Engineer: The target is an XRE family transcriptional regulator from Bacillales, possibly just one domain of it, and the binder is a nanobody.

Target sequence: MIRSNLKAIADEAGISISRLSAEINHGKETVRKMYNDDMERYPRELLDKLCKHFNCEPGDLIKFEKDE

Starting binder: EVQLVESGGGVVQPGGSLRLSCAASGFTLSTYTMYWYRQAAGIERELIASILRDGTTFYVDSVKGRFTISRDNSENTMYLQMNSLRAEDTGLYYCARFRNLSGSGERKPGEGPLYWGQGTLVTVSS

This is the structural model for those sequences.
């Protein structure tokens, strides 16, 4: 299953969902869904903004994990 | 090599002012979102202020109106002007930016997502 890694990054940096939403200029509810690993579809725009913000690749933000 | 060096901390009375400096080397400061954190004894580091690449600033409520983040791109240095200091502002102050991660696995186990230095100590005492 594809899992979001956003929570781990944000928590280690001590940045809240609200602050991150404001800093990347993206809707708070969408950022919250990704933070909580509750997102069925990852918008290209969100991934682009997060990669620019964290200086990372999409594979740092979302990871494939076996369901077993 | 990326380095961030904080300075300007010291001992000050309540109501006083200090200006902290964050000298950056190994990267151009204005091309990153930069952060100020502080850490009081026994408490997790707290994000208190940020300045975006375009100069937009954000503050936590506890410092808003008293602290001002700024930068001087010609000196590659960020500042935190702290006014109306209170005892609860006592702590170790850090500047930080996110690490450049290029692909999966570049961040080593145990490494956090931020660069920051040793910090500069601010003590507010009567």
């Amino acid at each position: 299953m594809i899992r979001s890694n956003l929570k781990a990054i944000a928590d280690e940096a001590g940045i809240s969902i609200s602050r991150l939403s404001a800093e990347i200029n993206h809707g708070k509810e969408t950022v919250r869904k990704m933070y909580n690993d509750d997102m069925e579809r990852y918008p290209r725009e969100l991934l682009d903004k997060l990669c620019k913000h964290f200086n990372c690749e999409p594979g740092d933000l979302i990871k494939f994990e076996k369901d077993e | 090599e990326v380095q961030l060096v904080e300075s300007g901390g010291g001992v000050v009375q309540p109501g006083g002012s200090l200006r902290l400096s964050c000298a950056a080397s190994g990267f151009t400061l204005s091309t990153y979102t930069m952060y100020w954190y502080r850490q009081a004894a026994g408490i997790e580091r707290e994000l208190i202020a940020s300045i975006l690449r375009d100069g937009t600033t954000f503050y936590v409520d506890s410092v808003k109106g008293r602290f001002t983040i700024s930068r001087d791109n010609s000196e590659n240095t960020m500042y935190l002007q702290m006014n109306s200091l209170r005892a609860e502002d006592t702590g170790l102050y850090y500047c930080a930016r996110f690490r450049n991660l290029s692909g999966s696995g570049e961040r080593k186990p145990g490494e956090g997502p931020l660069y920051w230095g040793q910090g500069t100590l601010v003590t507010v005492s009567s």

Where is the site?

Analyst: It spans target helices and loops, including Ala13, Glu23, His53 and Phe54. Numbering is sequential along each chain, with no antibody scheme. All structures and outcomes here are computed predictions, not assay measurements.

Engineer: Does the binder's p.Leu52Pro variant bind more tightly than the parent sequence, meaning the best design so far?

Analyst: No, predicted binding is weaker. Both residues at this CDR2 position rest against target Glu23, so the contacts don't explain the loss.

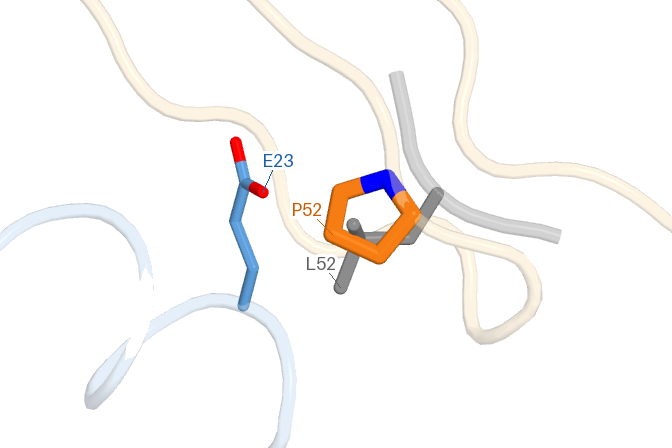
The p.Leu52Pro mutation beside target Glu23, with the old side chain gray, the new one orange and target residues blue. Dashes in these pictures mark polar contacts in a single prediction; the discussion ignores those that don't recur across predictions.

Engineer: Is p.Phe58Gln going to bind worse?

Analyst: Yes, it is predicted to. This CDR2 phenylalanine lies against target Arg19, Ala22 and Glu23. A flexible, polar glutamine may cover that surface poorly, though the variant cannot be placed reliably.

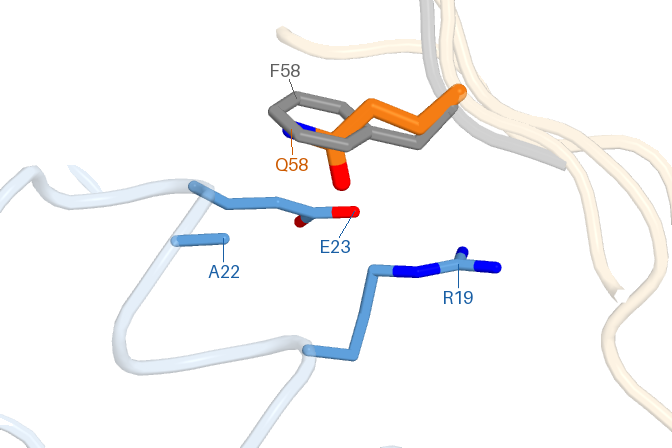
The p.Phe58Gln variant laid onto the earlier pose, with target Arg19, Ala22 and Glu23.

Engineer: Could p.Phe58Pro give a tighter hold?

Analyst: No, the modelled hold is looser. Proline touches target Glu23 and makes a backbone hydrogen bond to Arg19, but loses the packing against Arg19 and Ala22. Both replacements suggest that the broad ring matters.

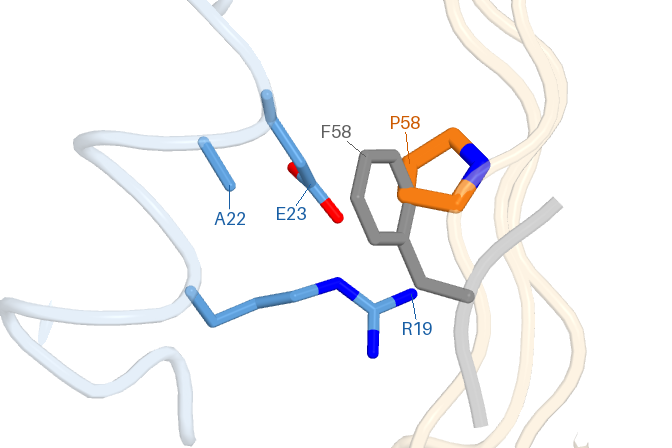
The p.Phe58Pro mutation with target Arg19, Ala22 and Glu23.

Engineer: Is p.Phe98Leu, in CDR3, a favourable change?

Analyst: No, it is predicted to be unfavourable. Phenylalanine touches target Ala13 and Phe54, whereas leucine reaches only Phe54, perhaps being too small to bridge them. Binder Tyr32 also loses contact with target Asn55.

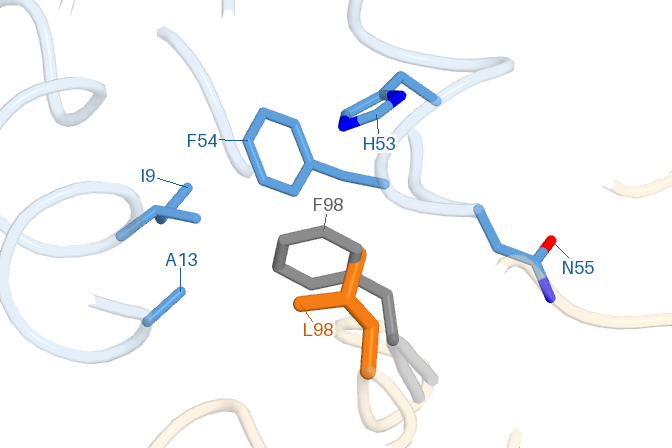
The p.Phe98Leu mutation with target Ala13, Phe54 and Asn55.

Engineer: Is the binder improved by p.Ser50Thr together with p.Pro113Val?

Analyst: It appears so in the predictions, and both enter the parent sequence. In CDR2, Ser50 hydrogen-bonds to target Arg19 and Glu23; threonine keeps only the Glu23 bond but also packs against that residue. In CDR3, valine retains proline's contact with target Glu12, adding a backbone hydrogen bond to it and packing against Ala13. Unlike proline, valine has a backbone NH to donate, but neither mutation can be credited alone.

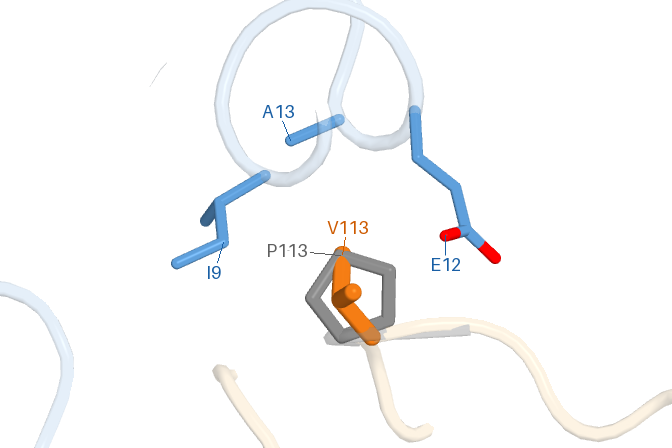
The p.Pro113Val mutation with target Ile9, Glu12 and Ala13.

Engineer: Any binding penalty from p.Phe98Leu in this new parent sequence?

Analyst: Yes, a predicted penalty again. Phenylalanine here touches target Ala13, Ile15 and Phe54, while leucine touches His53 and Phe54, apparently covering less of the hydrophobic patch. Binder Thr33 and Ser102 also lose their respective contacts with target His53 and Glu57.

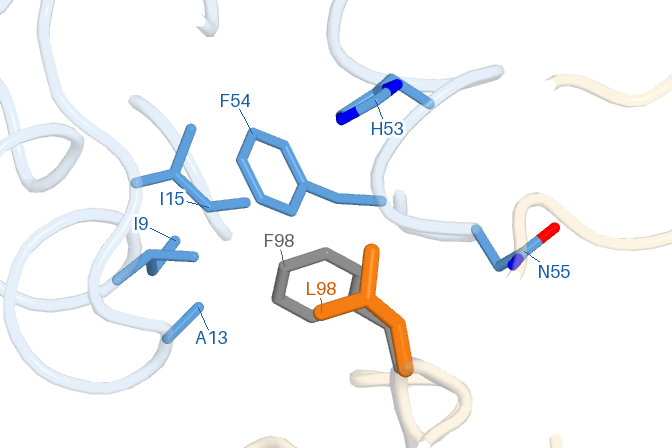
The p.Phe98Leu mutation with target Ala13, Ile15, His53 and Phe54.

Engineer: Does the p.Gly103Arg variant bind more tightly?

Analyst: No, predicted binding is essentially unchanged, so glycine stays. This CDR3 glycine only grazes target Asp60, and arginine finds no lasting partner despite its complementary charge.

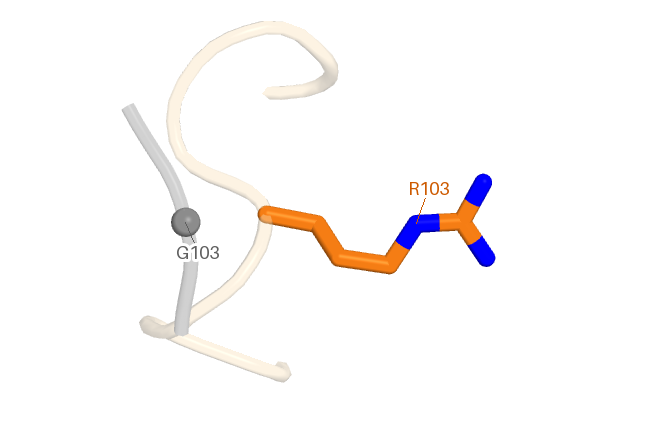
The p.Gly103Arg mutation, with the old binder laid onto the new pose.

Engineer: Is p.Leu52Tyr going to bind worse?

Analyst: Yes, far worse by prediction. Leucine sits against target Glu23, while the tyrosine variant's placement is uncertain. Taken with the proline result, this may mean the position suits a moderately sized side chain on an unconstrained backbone.

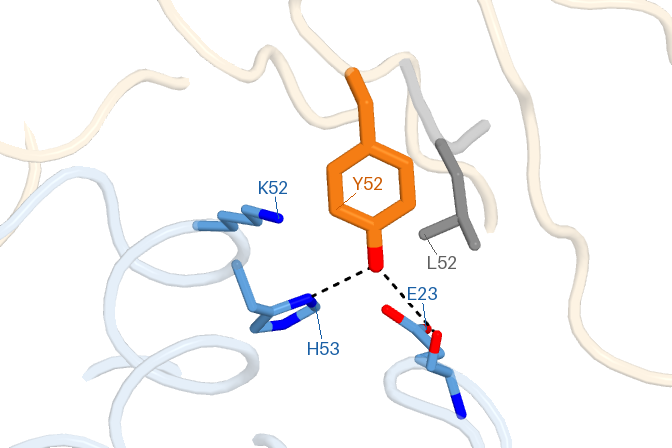
The p.Leu52Tyr mutation with target Glu23, Lys52 and His53.

Engineer: Could p.Leu101Gly tighten the hold?

Analyst: Yes, the computed hold is tighter, and the mutation is carried forward. In this parent sequence, the CDR3 leucine touches target Ile9; glycine instead forms a backbone-to-backbone hydrogen bond with target Asn55. Its flexibility may let the loop settle there, outweighing the lost contacts of binder Ser102 with target Glu57 and binder Val113 with target Ala13.

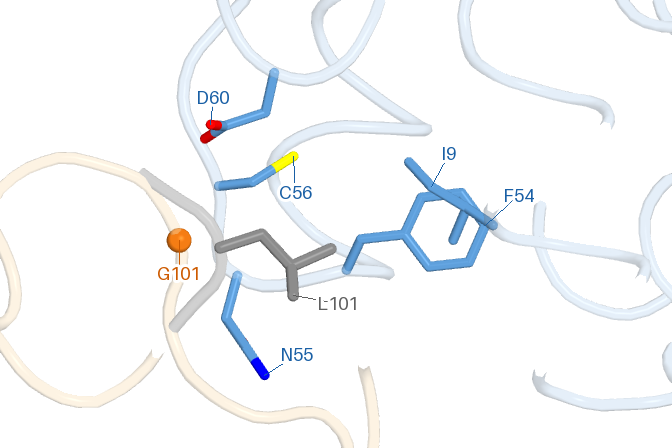
The p.Leu101Gly mutation with target Ile9, Asn55 and Asp60.

Engineer: Is p.Tyr35His, in CDR1, favourable for binding?

Analyst: No, it is modelled as unfavourable. Tyrosine lies against target Ile15 and hydrogen-bonds to Glu23 and His53. Histidine merely brushes Ile15 and Glu23, probably because it is too short to make those bonds. Binder Thr33 also parts from target His53.

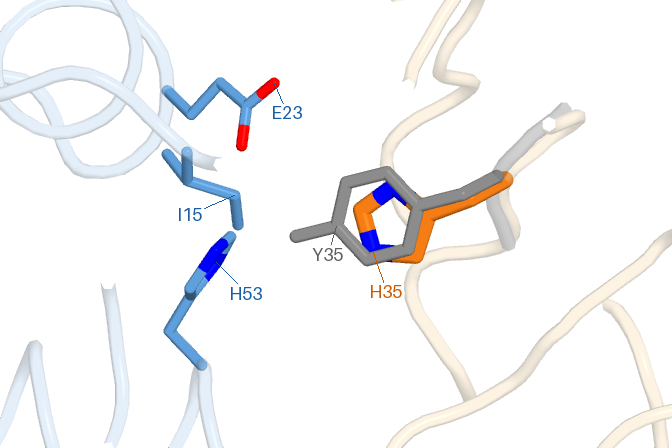
The p.Tyr35His mutation with target Ile15, Glu23 and His53.

Engineer: Does p.Phe98Tyr improve the binder?

Analyst: The predictions say so, and it joins the parent sequence. The ring keeps target Ala13 and Phe54 and trades Ile15 for His53, while the backbone gains a hydrogen bond to Asn55. Binder Tyr35 shifts its packing from target Ile15 to Glu23, and binder Gly103 and Ser104 gain backbone hydrogen bonds to target Asp60. The benefit may therefore come partly from a reseated loop.

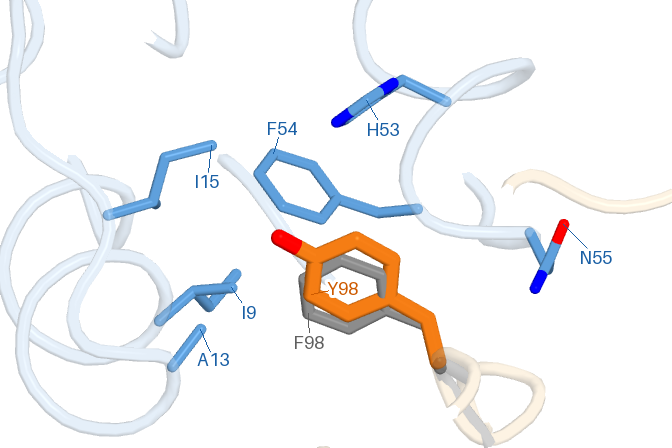
The p.Phe98Tyr mutation with target Ala13, Ile15, His53, Phe54 and Asn55.

Engineer: Any penalty from p.Tyr98His?

Analyst: Yes, a penalty is expected. Histidine keeps only target Phe54, losing Ala13, His53 and Asn55, which suggests that a smaller, more polar ring cannot span the patch. Binder Tyr35 also exchanges its target Glu23 contacts for packing against Ile15. A new hydrogen bond from binder Asn100 to target Asn55 apparently does not compensate.

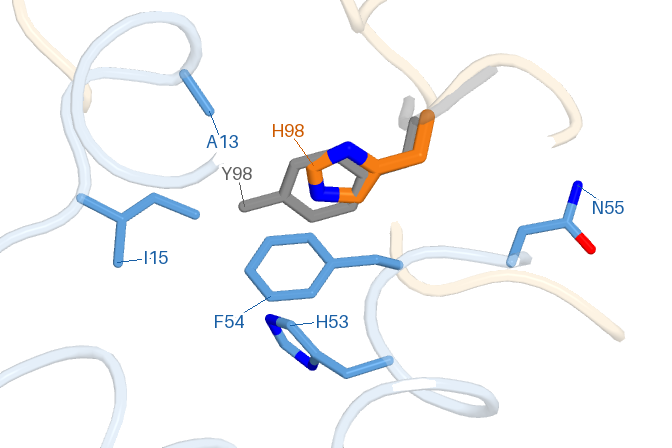
The p.Tyr98His mutation with target Ala13, His53, Phe54 and Asn55.

Engineer: Does the p.Arg53Asn variant bind more tightly than the parent sequence?

Analyst: No, computed binding is about the same, and arginine stays. This CDR2 arginine leans on target Lys52 and hydrogen-bonds to its backbone. Asparagine makes no persistent contact, so those interactions seem to contribute little.

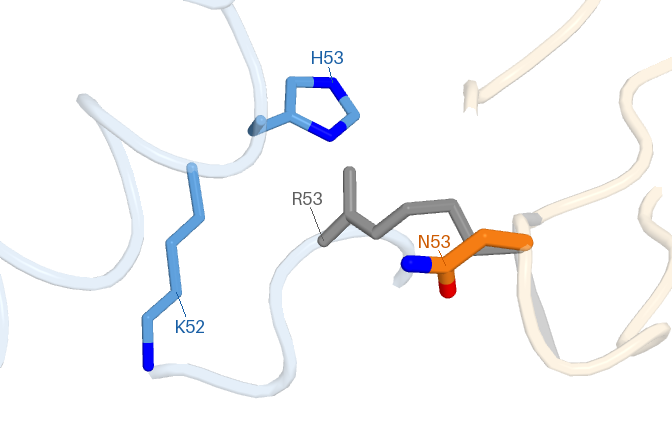
The p.Arg53Asn mutation with target Lys52 and His53.

Engineer: Is a variant with both p.Arg53Gln and p.Tyr98Gln going to bind worse?

Analyst: Yes, predicted binding is far worse. Binder Gln53 scarcely reaches target Lys52, and Gln98 retains only target Phe54. Binder Thr33 loses target His53, and binder Tyr35 loses target Glu23. The earlier variants point toward position 98 as the likelier cause, but this pair does not separate the effects.

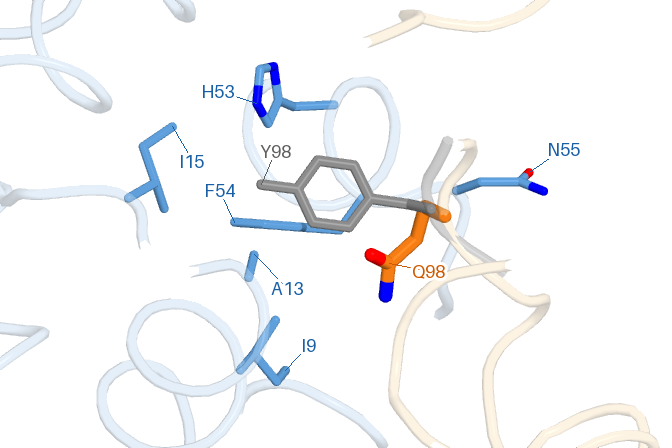
The p.Tyr98Gln mutation with target Ala13, His53, Phe54 and Asn55.

Engineer: Could p.Gly105Ala give a tighter hold?

Analyst: No, a looser one is predicted. This CDR3 glycine hydrogen-bonds through its backbone to target Asp60. Alanine has no stable contact, binder Ser102 and Gly103 lose their Asp60 bonds too, and binder Thr33 leaves target His53. The added methyl group may disfavour the loop shape that surrounds the aspartate.

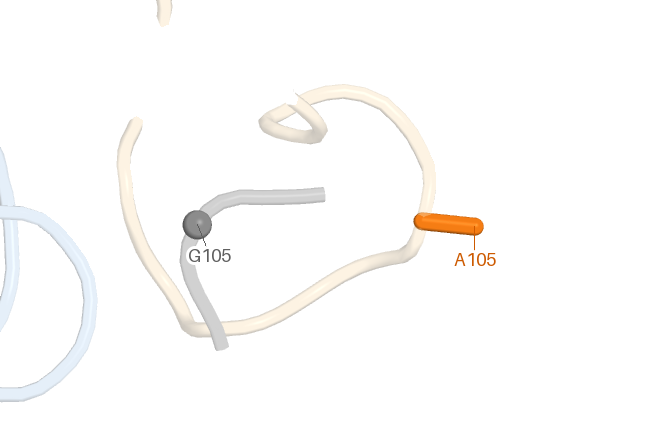
The p.Gly105Ala mutation, with the old binder laid onto the new pose.

Engineer: Is the neighbouring p.Ser104Asn favourable?

Analyst: It is predicted to be neutral, and serine stays. Serine's backbone bonds to target Asp60 and Lys63, while asparagine's keeps only Asp60. The Lys63 bond therefore looks dispensable.

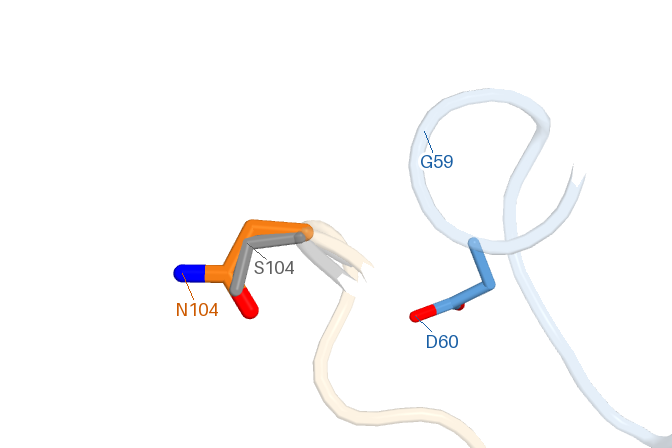
The p.Ser104Asn mutation with target Gly59 and Asp60.

Engineer: Which design is best overall?

Analyst: The one carrying p.Ser50Thr, p.Phe98Tyr, p.Leu101Gly and p.Pro113Val. Its predicted binding is far better than the starting design's, and its interface is modelled with confidence.

Final binder: EVQLVESGGGVVQPGGSLRLSCAASGFTLSTYTMYWYRQAAGIERELIATILRDGTTFYVDSVKGRFTISRDNSENTMYLQMNSLRAEDTGLYYCARYRNGSGSGERKPGEGVLYWGQGTLVTVSS

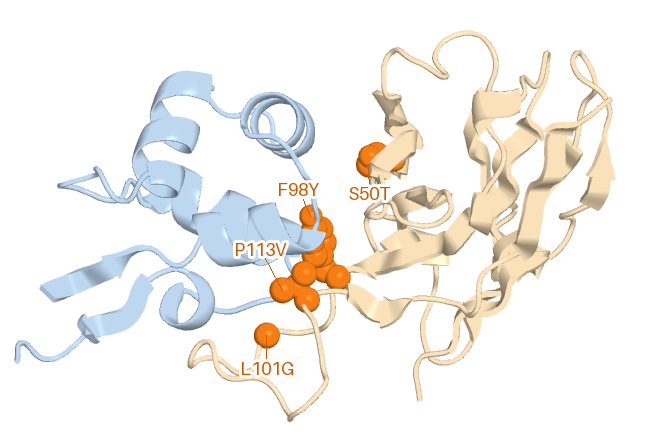
The whole final complex, with the target pale blue, the binder pale orange and side chains that differ from the start as orange spheres.

Engineer: What does this target want from a binder?

Analyst: The predictions favour large aromatic residues at three binder positions: Tyr98 across target Ala13, His53 and Phe54; Tyr35 hydrogen-bonding to target Glu23 and His53; and Phe58 over target Arg19, Ala22 and Glu23. They also favour binder Leu52 beside target Glu23 and, as a pair, binder Thr50 and Val113 against target Glu23 and Glu12 respectively.

In CDR3, they favour glycine at 101 and 105, probably so the backbone can hydrogen-bond to target Asn55 and Asp60. Binder positions 53, 103 and 104 each tolerate the one replacement tried alone, without gain. The changes to avoid, by prediction, are smaller side chains at 35, 58 or 98, proline or tyrosine at 52, and even a methyl group at 105.